The starting design was a 68-residue minibinder set against a bacterial N-acetyltransferase.

Target sequence: MTELENEDMIAEYDRIVVRTLEPADLDAMVRIDAKITGRSRRDYFQLKLDEALRDSRVRVSLGAEVDGLLAGFLMGRLWFGEFGVAEPVATLDTIGVDPDRPRCGIGSALMRQFMTNLRGMGVERLQTQAEWNEWGLLHFLESFGFQPRPRLHLETRIDQR

Starting design: SKVSEHIDLKDYDLNNLSDILRLFEALAKFSDEDVEAFKEEQGGYIDLAGQKIEYEQMADILENIRKQ

A model of the two together, with the target as the first chain:
Amino acid sequence: MTELENEDMIAEYDRIVVRTLEPADLDAMVRIDAKITGRSRRDYFQLKLDEALRDSRVRVSLGAEVDGLLAGFLMGRLWFGEFGVAEPVATLDTIGVDPDRPRCGIGSALMRQFMTNLRGMGVERLQTQAEWNEWGLLHFLESFGFQPRPRLHLETRIDQR
Amino acid sequence: SKVSEHIDLKDYDLNNLSDILRLFEALAKFSDEDVEAFKEEQGGYIDLAGQKIEYEQMADILENIRKQ
């Protein structure tokens, strides 16, 4: 009895439901992103959401609901044959958590479910990119075991006429 | 430098994210002038996972950490 009461108190505010993203999530995703970045990136999120929902066997992108409202999202992809590697590799593209609900465990719930789903699909590697000054994100990734890879990131400019 | 009295880069694996984060958080406890002097002692940059982090990037990172 006492343990159940304590568990209910601990979880009273932060019951998080993680599910696959749906087309109707676009408006909420754009609003959350605008709170984080100060910019409305609707075309970007429409493109990413369309890609995430196109092929059911690679639908790995997730939304997190709190009180029945989308409070976070995680966009990922499954890649096959990248950079000479035959095994599938998952990438984390974007993770966004409503800043009005900080430190409620939403980002961790998304990542844990993402990794659980990837494990169930036989995917062994998860990769992402982050800027060096994204300190909060770097700590988040570190807490899930991400490490730098010993490889060069190389870029050149294509002349546009 | 004042930083080198407390921080030795040999104590950190600069290919390990936990150690990189610990290093920056330790550096954030010092003034920009002290960190700058430390960087000059190291050759003017710090090599993190094969990338050289220069002055402007370092100062921005440390300022962000200090605001935490």

The binder's second helix, including L17, L21 and F24, lay across target residues W135, L138, H139 and E142. Its two strands and fourth helix gathered around the target's loop residue W132. All structures and effects described here came from a computational model and remain untested predictions.

## Design 1: L17Y

Binder L17 rested against target E142 and made a backbone hydrogen bond to Q147. The L17Y variant looked like a far worse binder than the starting design in the prediction. It could not be placed reliably on the target, perhaps because the tyrosine ring was too bulky for this spot.

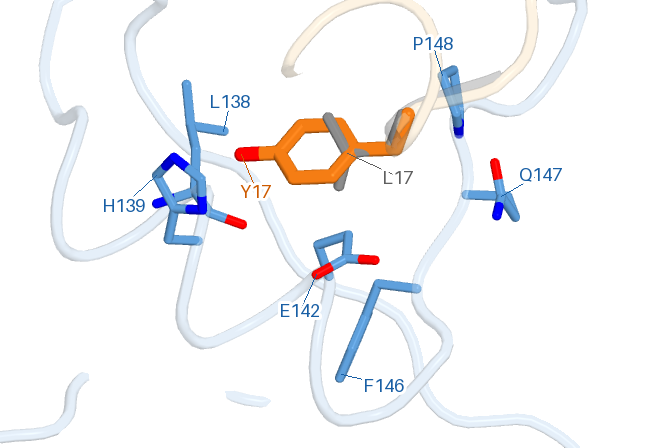
L17Y overlaid on the earlier pose near target E142 and Q147, with the old side chain gray, the new one orange and target residues blue. Each close-up shows one of several predicted models, with close polar atoms joined by dashes; the discussion ignores those that don't recur across predictions.

## Design 2: L17H, Q51L, I65R

Besides L17, this design changed Q51, which hydrogen-bonded to target W132, and I65, which touched W135. After L17H, Q51L and I65R, the binder was predicted to hold on far more loosely than the running best. No dependable binding mode emerged. Losing either the hydrogen bond or the aliphatic packing could have been responsible.

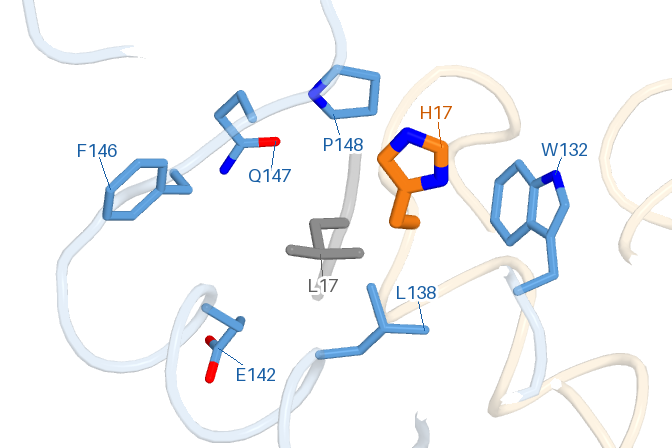
L17H overlaid on the earlier pose near target W132, E142 and Q147.

## Design 3: N15T

N15, in a binder loop, only grazed target Q147 and P148. The modelled interaction was essentially unaffected by N15T. Threonine grazed the same pair, suggesting a peripheral position, and the substitution was not kept.

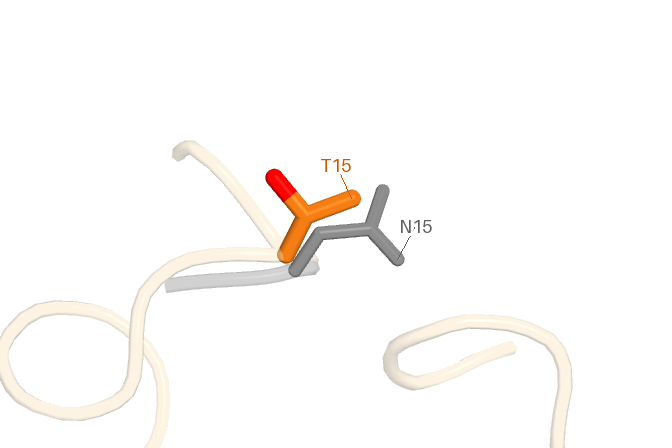
N15T, with no target residue near enough to draw.

## Design 4: L21A

Binder L21 sat among target W135, L138, H139 and E142. For predicted binding, L21A was severely detrimental. The variant had no reliable placement, probably because alanine's methyl group could not fill the space at the centre of the interface.

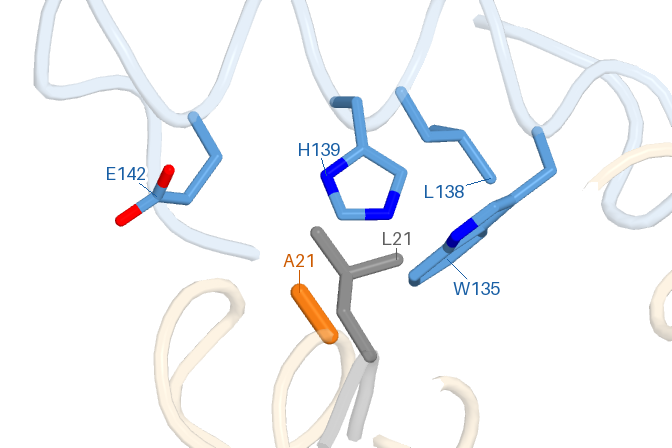
L21A with target W135, L138, H139 and E142.

## Design 5: L48Y

L48, on the binder's first strand, leaned on target W132. With L48Y, the binder was expected to bind more strongly, and it became the running best. Tyrosine kept the contact and binder F24 now reached W132 too, although I61 lost touch with target W135. An aromatic ring may have helped enclose the W132 indole.

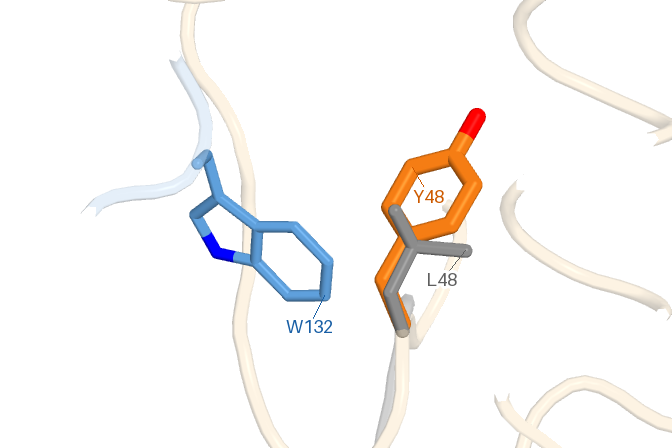
L48Y beside target W132.

## Design 6: Y48L, Q51D, I65V

Binder Y48 and Q51 both touched target W132, Q51 also through a hydrogen bond, while I65 met W135. When the reversion Y48L went in with Q51D and I65V, predicted affinity rose, giving a new running best. L48 and V65 still met their tryptophans, and D51 kept the hydrogen bond. Binder D60 gained packing against target N133, while hydrogen bonds from E25 to target H139 and from N64 to the N133 backbone disappeared. A carboxylate may accept the indole NH better than an amide does, but Q51D was never tested alone.

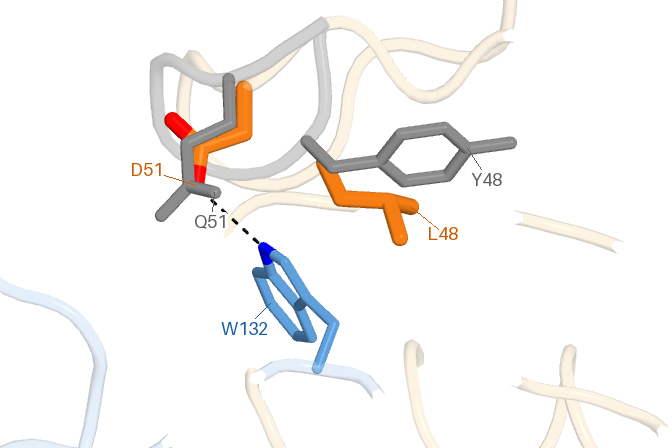
Q51D and Y48L beside target W132.

## Design 7: I20Y, E25R, V65S

Binder I20 contacted target W132, and E25 and V65 both lay against W135. The I20Y, E25R and V65S variant looked like a far worse binder than the running best in the model. Its position was uncertain. Crowding at W132, the charge reversal and lost nonpolar cover for W135 were all possible causes.

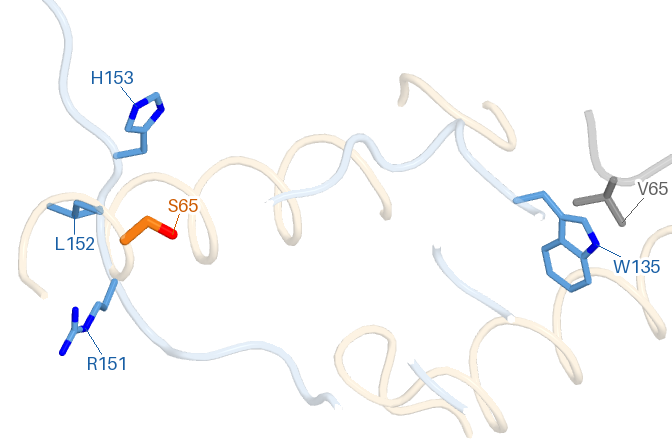
V65S overlaid on the earlier pose near target W135, R151, L152 and H153.

## Design 8: I20M, L21I, D60E

Binder I20 touched target W132, L21 filled the space beside W135 and L138, and D60 hydrogen-bonded to N133. After I20M, L21I and D60E, the predicted hold was far looser than that of the running best. No trustworthy arrangement was found despite the conservative chemistry. Isoleucine's branch near the backbone may have fitted poorly at position 21, though the other substitutions could also have mattered.

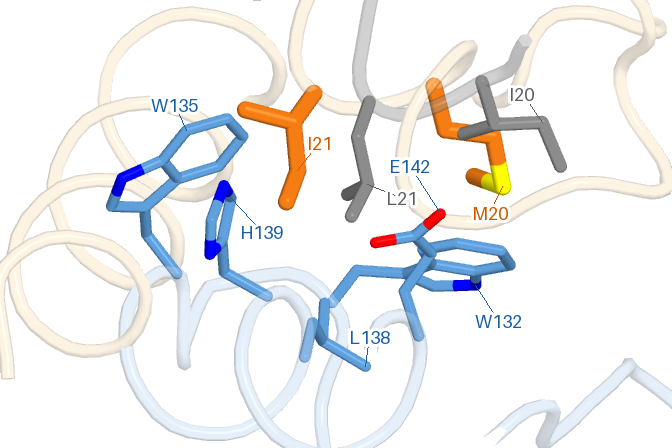
L21I and I20M overlaid on the earlier pose near target W132, W135 and L138.

## Design 9: F24H, D51N, Q57L

Binder F24 bridged target W132 and W135, D51 hydrogen-bonded to W132, and Q57 brushed it. The computed interaction suffered badly with F24H, D51N and Q57L. The new contacts could not be established. A more polar ring between the tryptophans, or the loss of the carboxylate, might have explained the drop.

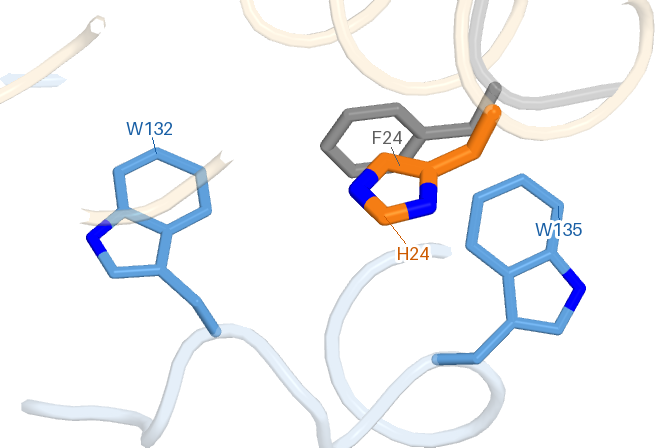
F24H with target W132 and W135.

## Design 10: S18G

S18, on the binder's second helix, touched and hydrogen-bonded to target E142. For predicted binding, S18G was about neutral, and it was not kept. Glycine scarcely reached E142, so the serine hydrogen bond appeared dispensable, perhaps because water could replace it.

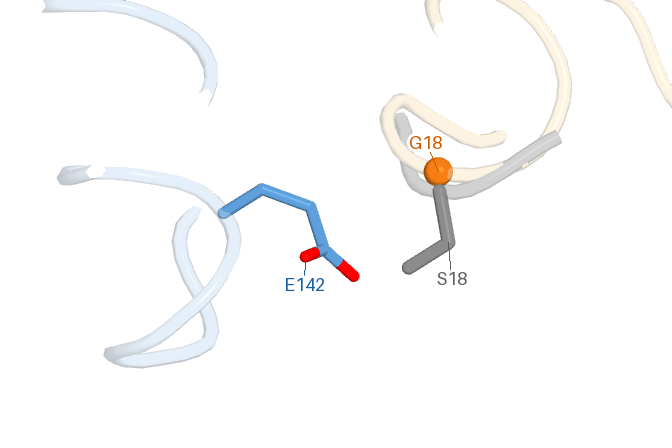
S18G beside target E142.

## Design 11: F24Y, D60P, I61L

Binder F24 touched both target tryptophans. On the fourth helix, D60 hydrogen-bonded to target N133, and I61 met W132 and N133. With F24Y, D60P and I61L, the binder was expected to bind less strongly.

Y24 traded packing against W132 for a hydrogen bond to its backbone, P60 had no lasting contact, and L61 added W135. Binder L17 and M58 gained contacts with target L141 and W132 respectively, but I20 and L48 lost W132 and A49 lost P148. The added hydroxyl or a proline in the helix may have shifted the fit.

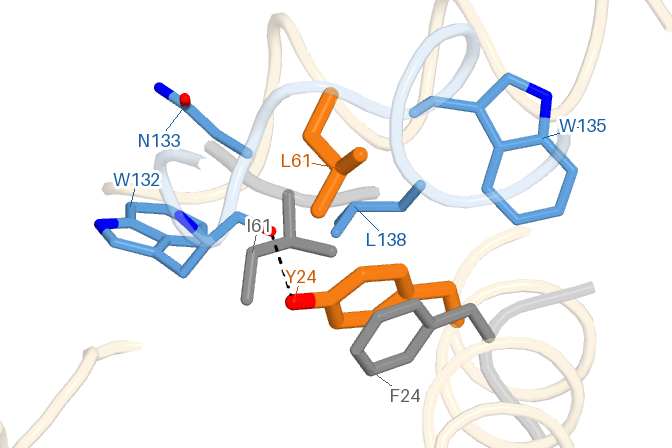
I61L and F24Y with target W132, N133, W135 and L138.

## Design 12: E36K, K39I, N64E

E36 and K39, on the binder's third helix, had no consistent target contact, while N64 skimmed target N133 and W135. When E36K, K39I and N64E went in, predicted affinity rose, and all three were carried forward. E64 settled against N133 as binder D60 let go of it, and K36 and I39 stayed out of the interface. This exchange did not clearly explain the gain.

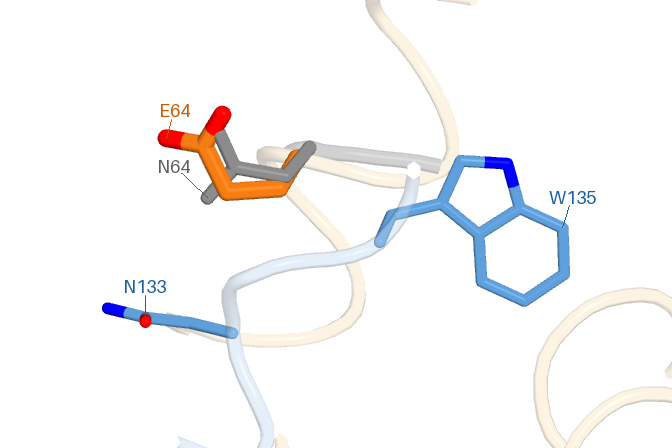
N64E with target N133 and W135.

## Design 13: S18A, I20L, Q68N

Binder S18 hydrogen-bonded to target E142, I20 touched W132, and the terminal Q68 lay against W135. The S18A, I20L and Q68N variant looked like a worse binder than the running best in the prediction. All three kept their packing partners, but the hydrogen bond was gone. Since S18G had shed that bond harmlessly, altered side-chain shape seemed a likelier cause.

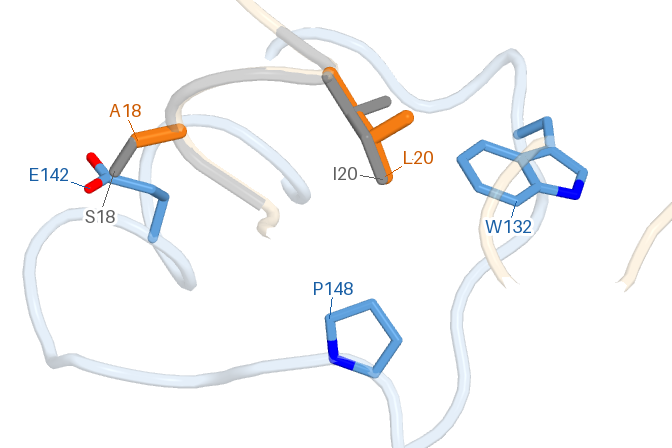
I20L and S18A with target W132, E142 and P148.

## Design 14: N15D, L21Y, I53T

Binder N15 grazed target Q147 and P148, L21 nestled among W135, L138 and E142, and I53 met W132. After N15D, L21Y and I53T, the binder was predicted to hold on far more loosely than the running best. It had no convincing placement. Tyrosine may have overfilled the leucine's site, and threonine offered W132 less nonpolar surface.

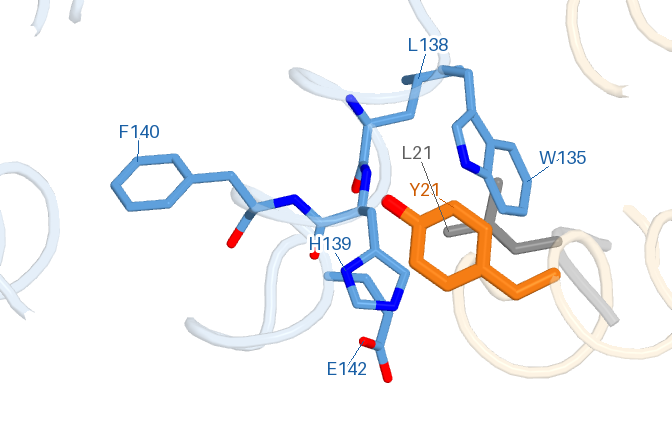
L21Y overlaid on the earlier pose near target W135, L138, H139 and E142.

## Design 15: L17I, Q57N, E64S

Binder L17 contacted target E142 and Q147, Q57 brushed W132, and E64 rested on N133. The modelled interaction suffered with L17I, Q57N and E64S. N57 lost touch, yet I17 added packing against W132 and Q147, and S64 formed hydrogen bonds to the target backbone at N133 and W135. These richer contacts did not account for the decline.

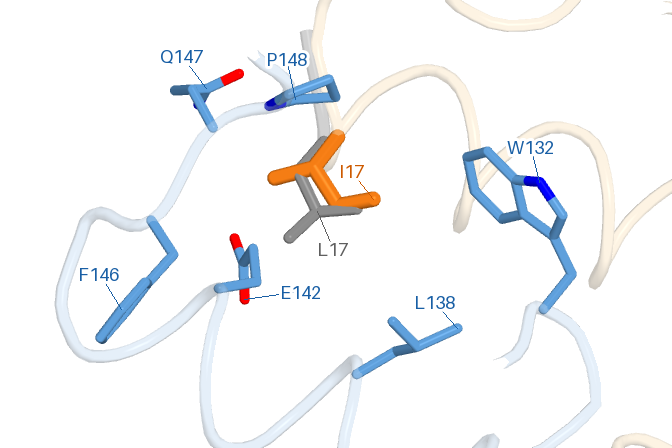
L17I with target W132, E142 and Q147.

## Design 16: F24A

The ring of binder F24 spanned target W132 and W135. For predicted binding, F24A was detrimental. Alanine reached only W135, and binder I61 lost target N133, suggesting that a large side chain was needed to engage both tryptophans.

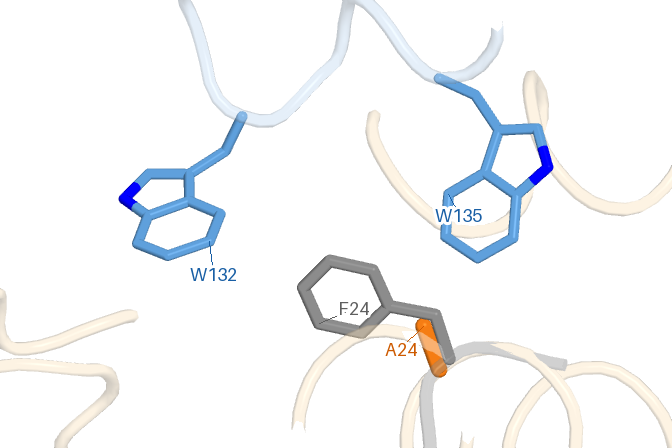
F24A with target W132 and W135.

## Design 17: L48N

Binder L48 lay against target W132. With L48N, the binder was expected to bind far less strongly. Asparagine still touched W132, so the nature of the contact probably mattered: a small polar amide covers an indole less well than leucine or tyrosine does.

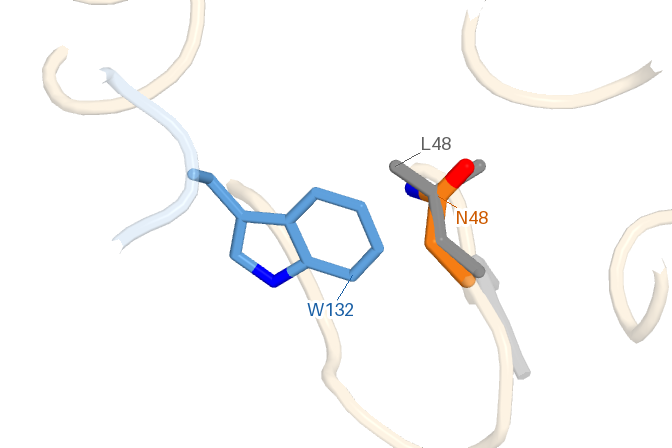
L48N beside target W132.

## Design 18: H6Y, E33A, Y55F

H6, E33 and Y55, on the binder's first, third and fourth helices, made no lasting target contact. When H6Y, E33A and Y55F went in, predicted affinity held about level. The replacements also stayed off the target, which likely explained the result, and they were not kept.

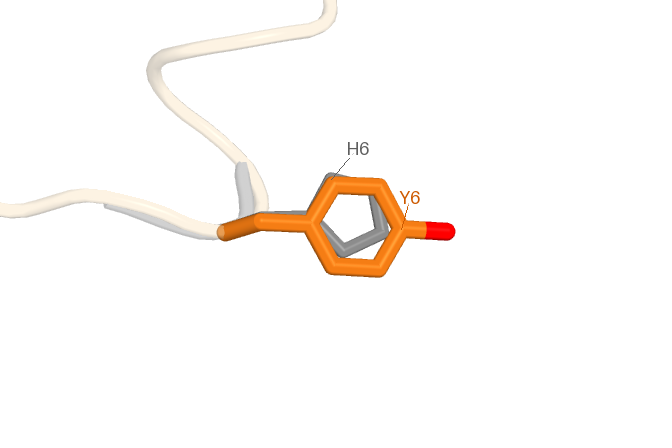
H6Y, with no target residue near enough to draw.

## The final design and the target's preferences

The overall best was design 12, predicted to bind far better than the start. It carried E36K, K39I, Q51D, N64E and I65V.

Final design: SKVSEHIDLKDYDLNNLSDILRLFEALAKFSDEDVKAFIEEQGGYIDLAGDKIEYEQMADILEEVRKQ

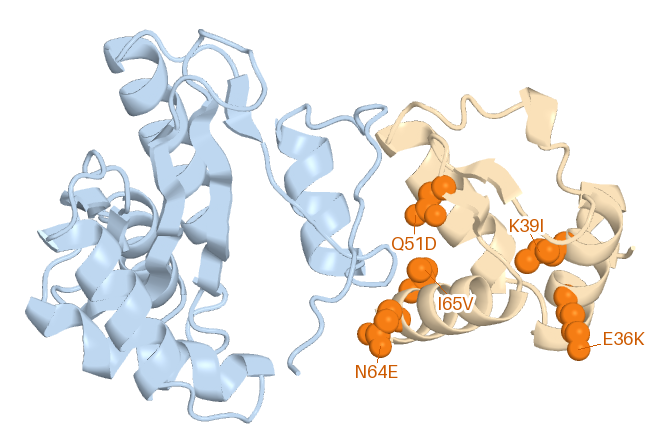
The final complex, with the target pale blue, the binder pale orange and side chains changed from the start as orange spheres.

The predictions favored a binder that wrapped target W132 and W135 in well-fitted hydrophobic side chains. The clearest evidence came from single substitutions, which supported leucine at binder positions 17 and 21, phenylalanine at 24, and leucine or tyrosine at 48. Binder I20, I53, I61 and V65 completed this cover. A hydrogen-bonding aspartate at 51 and a glutamate at 64, beside target N133, belonged to favored combinations, though neither was isolated. Positions 15 and 18 tolerated threonine and glycine respectively.

The predictions argued against a bulky ring at 17, truncation at 21 or 24, and a small polar residue at 48. Every combination that replaced I20, L21 or F24 also fared worse, even when the replacement was chemically similar.